Mutating a minibinder against the FRK SH3 domain

The target is the SH3 domain of human tyrosine-protein kinase FRK.

Target sequence: RHGHYFVALFDYQARTAEDLSFRAGDKLQVLDTLHEGWWFARHLEKRRDGSSQQLQGYIPSNYVAEDRS

Starting binder sequence: SKPAEIKALGDELVALFAGYPGDEQIQAELGSYRNSAKLYHKYRNDPREARRIAEWLLGEIEALKELGARHSQELADSVADVERRHLAIVARN

Predicted structure:
Amino acid sequence: RHGHYFVALFDYQARTAEDLSFRAGDKLQVLDTLHEGWWFARHLEKRRDGSSQQLQGYIPSNYVAEDRS
Amino acid sequence: SKPAEIKALGDELVALFAGYPGDEQIQAELGSYRNSAKLYHKYRNDPREARRIAEWLLGEIEALKELGARHSQELADSVADVERRHLAIVARN
């Protein structure tokens, strides 16, 4: 399968309770694209620090690129 | 109208950054602002959605201010003016 995942191009710090924070290089799965430019996504891989932070939320779509590997 | 004013701010941001077409992060933020401005118009009559989208727009302006400062203080100051005008627009009844 092609085009399942996205990779963050830049760091993003959530500004609302419904946004998802991420760092450049993080792998994300886009779950919903109904809001153009603001997709609902989740982290594919848990961060190493075991934090209880939000695992899913809205992301700015221009901050990510398709992971076509 | 608020959506038209927000769109006009986007046009100003594009003009301010016209000299940096190769800065990928600036271009990503300008595109993100444009998308959020379209969403603000789409959800203009839904107060909860409009408020959320206004917060996304503010974040995009703040990012552009920071990115602009890497090039010049004049650019950062111009974006700071856009930021103040955004806040005034969204605070209006």

All structures and outcomes here are computed predictions, and none comes from an experiment.

1. Y43H changes a tyrosine in the binder's helix 2 that only grazes target H35. The predicted binding call is no change. Histidine makes the same glancing contact, suggesting that neither ring contributes much. The starting design remains the parent, the best design so far and the one the next variant is built on.

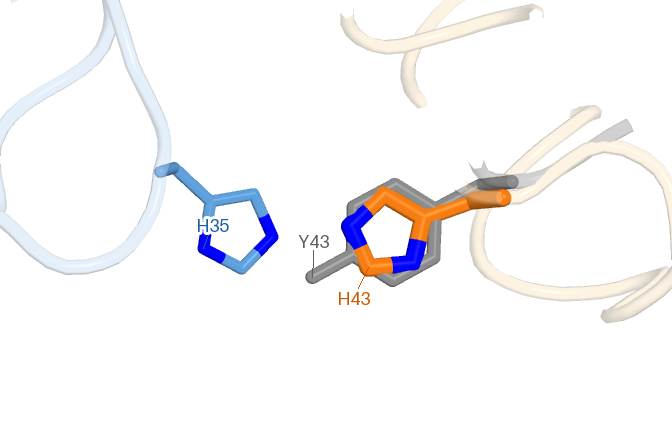
Y43H beside target H35, with the old side chain in gray, the new one in orange and target residues in blue. Throughout, dashed lines are the polar contacts of just the one model drawn; some don't hold up in repeat predictions, and the text doesn't count them.

2. S32T alters a helix 2 serine that brushes target W38, P60 and N62. The predicted consequence for complex formation is a gain, and this variant becomes the parent. Threonine rests against target W38, probably because its extra methyl group reaches a ring that serine hardly meets.

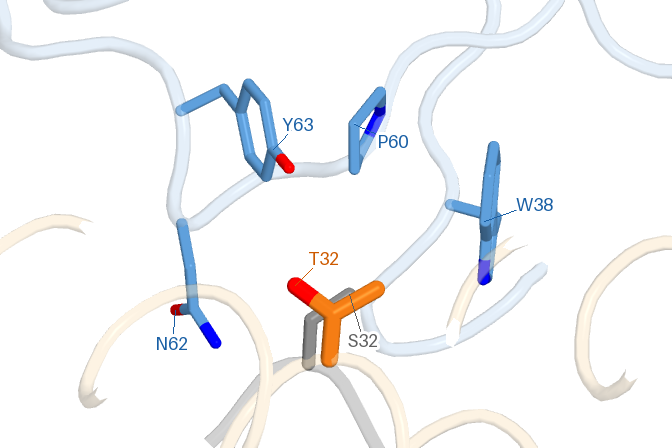
S32T among target W38, P60, N62 and Y63.

3. W56R replaces a helix 3 tryptophan that hydrogen-bonds to target D19 and lies against D19, H35, W38 and Y58. The model says the mutation strengthens the interface, so it is carried forward. Arginine keeps contact with target W38 and forms a salt bridge to target D19, as binder R52 now also does. In this parent, charge pairing seems to outweigh the lost aromatic packing.

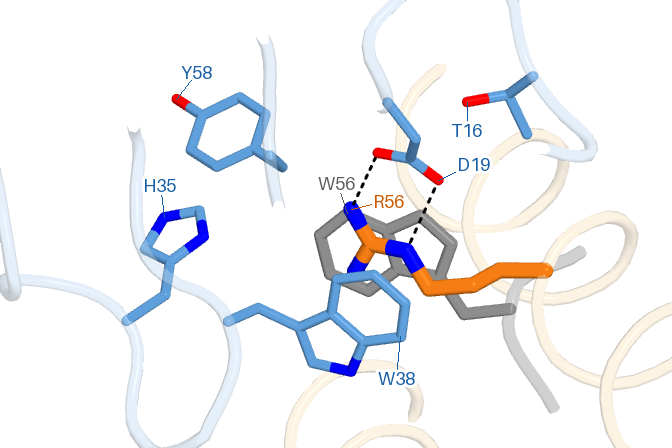
W56R with target T16, D19, H35, W38 and Y58.

4. N35D puts an acid in place of a helix 2 asparagine that sits against target G37. After it, the binder is expected to lose affinity relative to the parent. Aspartate still meets target G37, but its charge may be unwelcome beside target E36. Binder Q25 also loses contact with target F10.

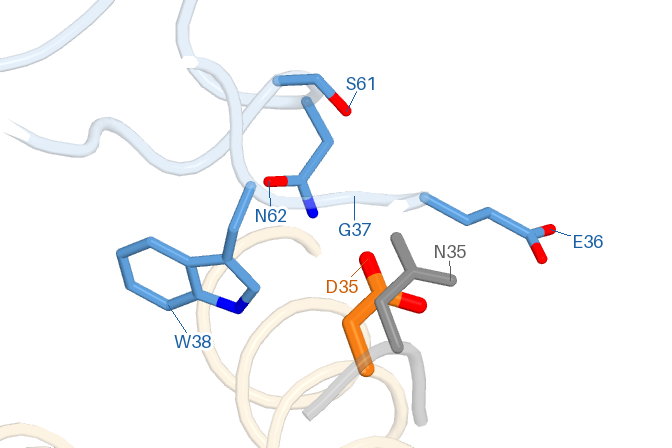
N35D near target E36, G37, W38, S61 and N62.

5. A28N enlarges a helix 2 alanine nestled against target F10, N62 and Y63. The computed binding call is no change. Asparagine keeps both aromatic contacts and makes a backbone hydrogen bond to target N62, while binder Q25 leaves target F10. The gains and losses plausibly cancel, and the parent stays.

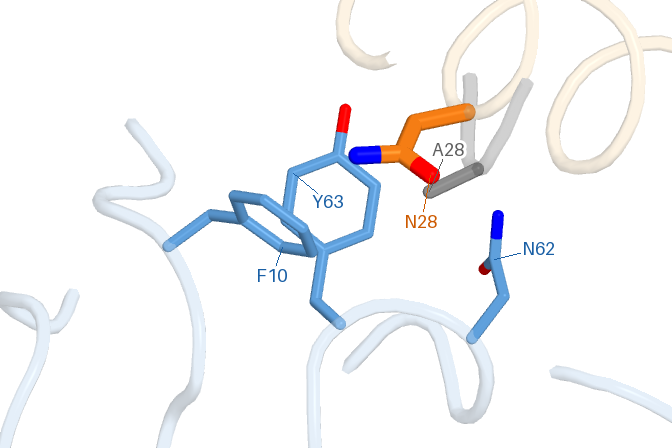
A28N against target F10, N62 and Y63.

6. S36L removes a helix 2 hydroxyl that hydrogen-bonds to target W38. The modelled effect on complex formation is a loss. Leucine touches the same tryptophan but cannot make that bond, and binder N35 comes away from target G37. A small polar side chain apparently suits this spot better than hydrophobic bulk.

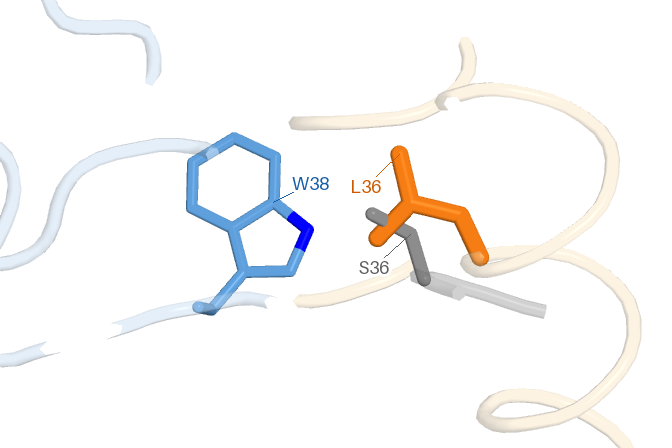
S36L beside target W38.

7. L39S shortens a helix 2 leucine that leans on target W38. The model says this weakens the interface. Serine no longer reaches the tryptophan and only skims target E36, so the likely cost is the loss of nonpolar cover for the ring.

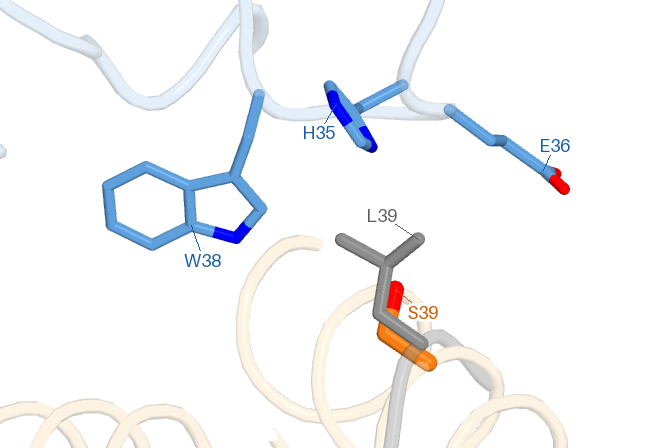
L39S with target H35, E36 and W38.

8. E55R reverses the charge of a helix 3 glutamate at the fringe of target R15 and T16. The binder is predicted to match the parent in affinity. Arginine stays just as peripheral, which may be why the reversal matters so little, even though binder R52 gains a hydrogen bond to target T16.

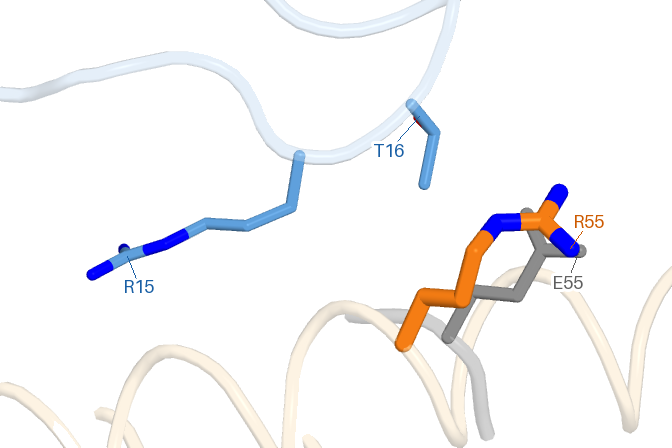
E55R near target R15 and T16.

9. A28F places an aromatic ring where the helix 2 alanine meets target F10, N62 and Y63. The predicted binding call is a large loss. Phenylalanine touches the same residues, but binder T32 loses target W38 and P60, and binder N35 loses target G37. Since asparagine is tolerated here, the ring probably exceeds the available room and displaces the helix.

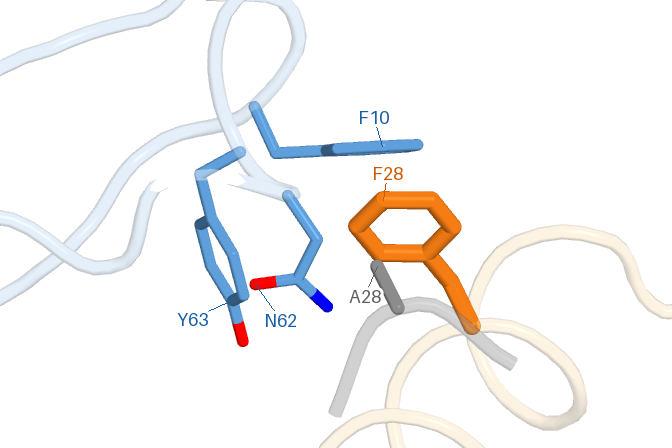
A28F against target F10, N62 and Y63.

10. Y20D changes a binder loop tyrosine that has no lasting contact with the target. Computationally, it makes no difference to complex formation. Aspartate finds no partner either, as one would expect of a position outside the interface.

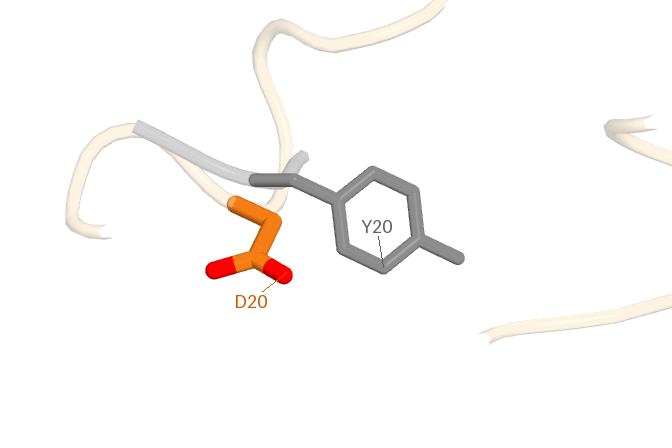
Y20D in a binder loop, with no target residue near enough to draw.

11. E62Q neutralizes a helix 3 glutamate that forms a salt bridge with target R15. The model says the interface is about as strong as before. Glutamine loses the contact, but binder E29 now pairs with target R15 and may compensate.

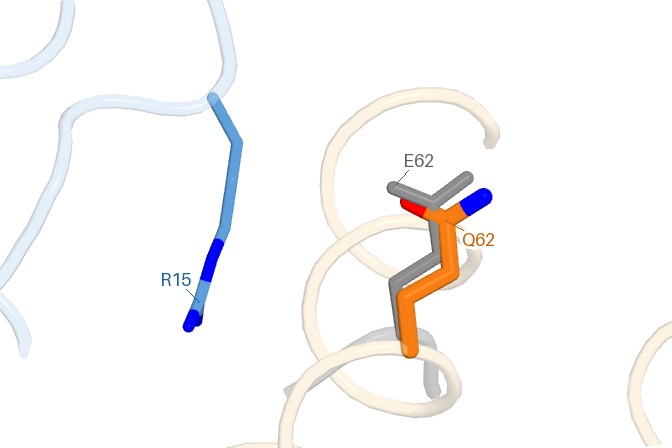
E62Q beside target R15.

12. E29Y replaces a helix 2 glutamate that lies against target Y63 and hydrogen-bonds to it. The expected affinity is on a par with the parent's. Tyrosine keeps the packing without the bond, while binder T32 gains a hydrogen bond to target N62. The exchange appears roughly even, and the parent stays.

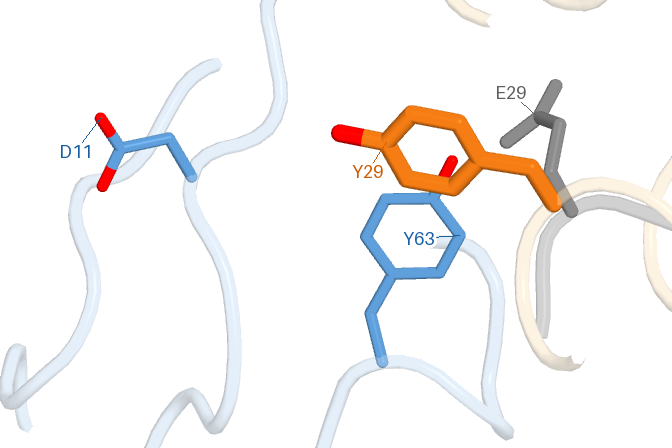
E29Y with target D11 and Y63.

13. E55Q removes the charge from the helix 3 glutamate that skims target R15 and T16. The computed binding call is no change. Glutamine is equally marginal. With acidic, basic and neutral residues all faring alike, this position seems to contribute little.

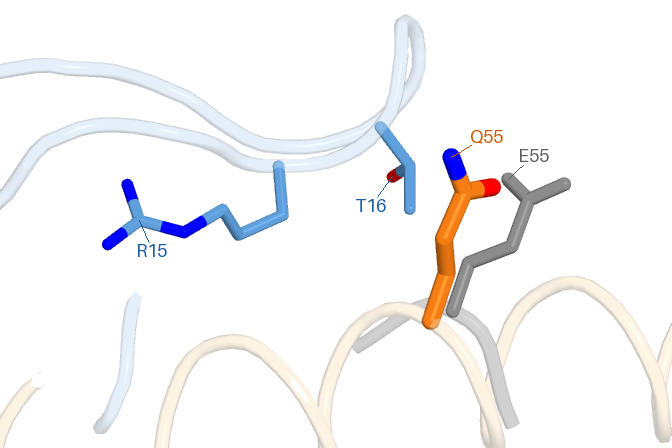
E55Q near target R15 and T16.

14. E60S trims a helix 3 glutamate that makes only faint contact with target W38. The predicted consequence for complex formation is a large gain, making this the new parent. Serine hydrogen-bonds to target R15, which also pairs with binder E29. Binder T32 and N35 gain hydrogen bonds to target N62 and the target E36 backbone, respectively. These helix 2 contacts have also appeared in variants that did not improve, so the benefit may come largely from removing a poorly paired charge from the interface.

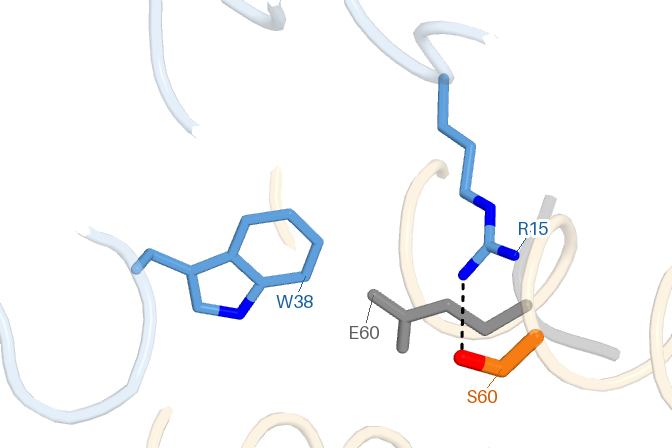
E60S with target R15 and W38.

15. E29R reverses the charge of the helix 2 glutamate that now engages both target R15 and Y63. The binder is predicted to suffer a large loss in affinity relative to the parent. The complex cannot be modelled reliably, so the new contacts are unknown. Because neutral tyrosine was tolerated in the earlier parent, repulsion from target R15 is a reasonable guess.

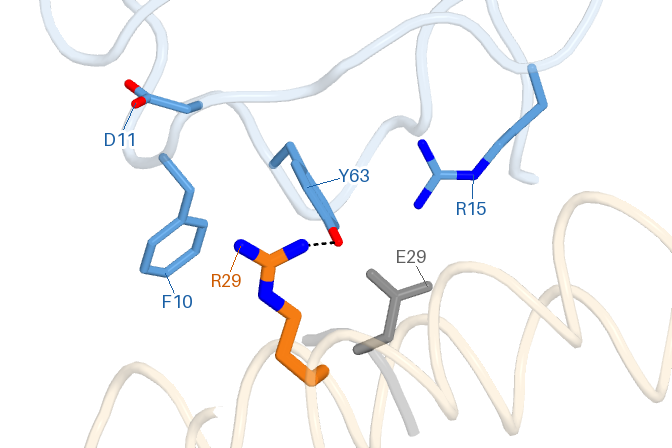
E29R with target F10, D11, R15 and Y63.

16. N35K exchanges the helix 2 asparagine, now hydrogen-bonded to the backbone of target E36, for lysine. The modelled binding call is no change. Lysine lies along target E36 and G37 and hydrogen-bonds to target N62, while binder T32 loses its own bond to that residue. The site seems to accept a neutral or positive side chain more readily than an acid.

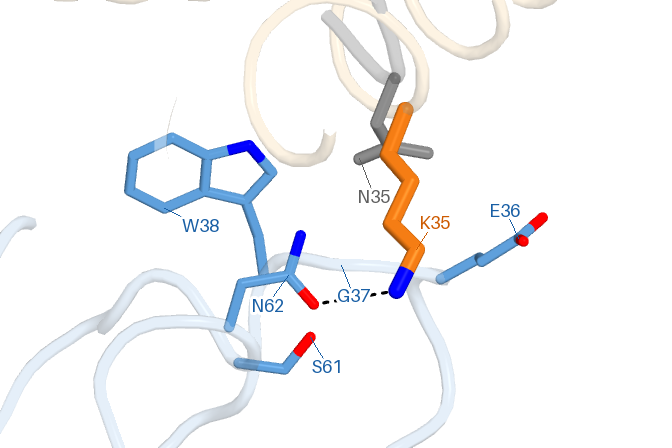
N35K near target E36, G37, W38, S61 and N62.

17. T32S takes the methyl group off the helix 2 threonine that contacts target W38 and hydrogen-bonds to target N62. The computed effect on complex formation is a loss. Serine again only brushes target W38, P60 and N62. Threonine is thus preferred in two backgrounds, which supports a packing role for its methyl group.

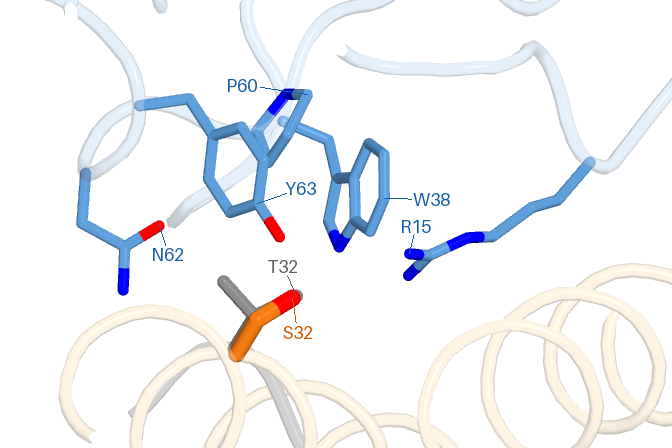
T32S among target R15, W38, P60, N62 and Y63.

18. R56W restores tryptophan in helix 3, where arginine touches target T16 and W38 and forms a salt bridge with target D19. The model says this slightly strengthens the interface, and the mutation is kept. Tryptophan hydrogen-bonds to target D19 and contacts target T16, W38 and Y58. The preference is the reverse of that in variant 3, and the backgrounds differ only by E60S. Perhaps arginine helped by offsetting the charge of nearby binder E60, and without that acid the broader packing has the edge.

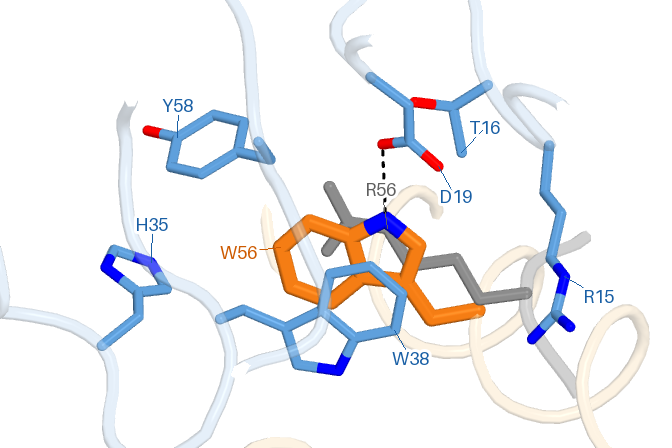
R56W with target R15, T16, D19, H35, W38 and Y58.

The best design overall is variant 18, which differs from the start only by S32T and E60S. It is predicted to bind far better than the starting design, and its interface is modelled with confidence.

Final binder sequence: SKPAEIKALGDELVALFAGYPGDEQIQAELGTYRNSAKLYHKYRNDPREARRIAEWLLGSIEALKELGARHSQELADSVADVERRHLAIVARN

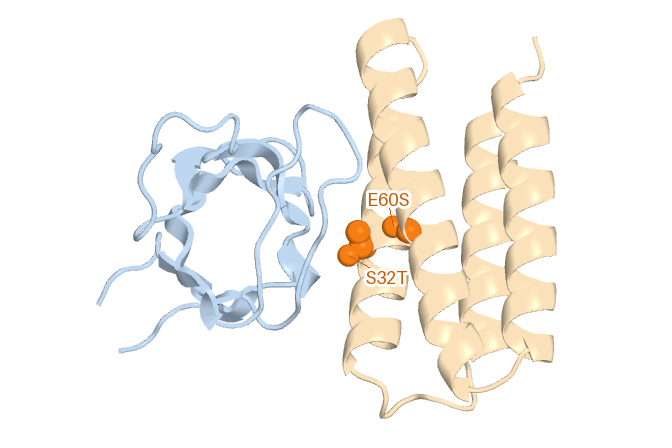
The final complex, with the target in pale blue, the binder in pale orange and the side chains changed from the start as orange spheres.

The predictions favor a binder whose helices 2 and 3 fit closely around target W38. Binder position 32 does better with threonine than serine, 36 with a small hydrogen-bonding serine than leucine, and 39 with nonpolar leucine than serine. Position 56 suits a large side chain that touches target W38 and donates a hydrogen bond to target D19, with tryptophan slightly ahead of arginine once position 60 is serine. That small, neutral residue at 60 gives the largest predicted gain. Toward target F10 and Y63, the predictions favor a compact residue at binder position 28, while glutamate at 29 can engage both target Y63 and R15.

They argue most strongly against a bulky ring at binder position 28 and arginine at 29, and they also disfavor acids at 35 and 60. Binder positions 20, 43, 55 and 62 appear indifferent to the mutations tried.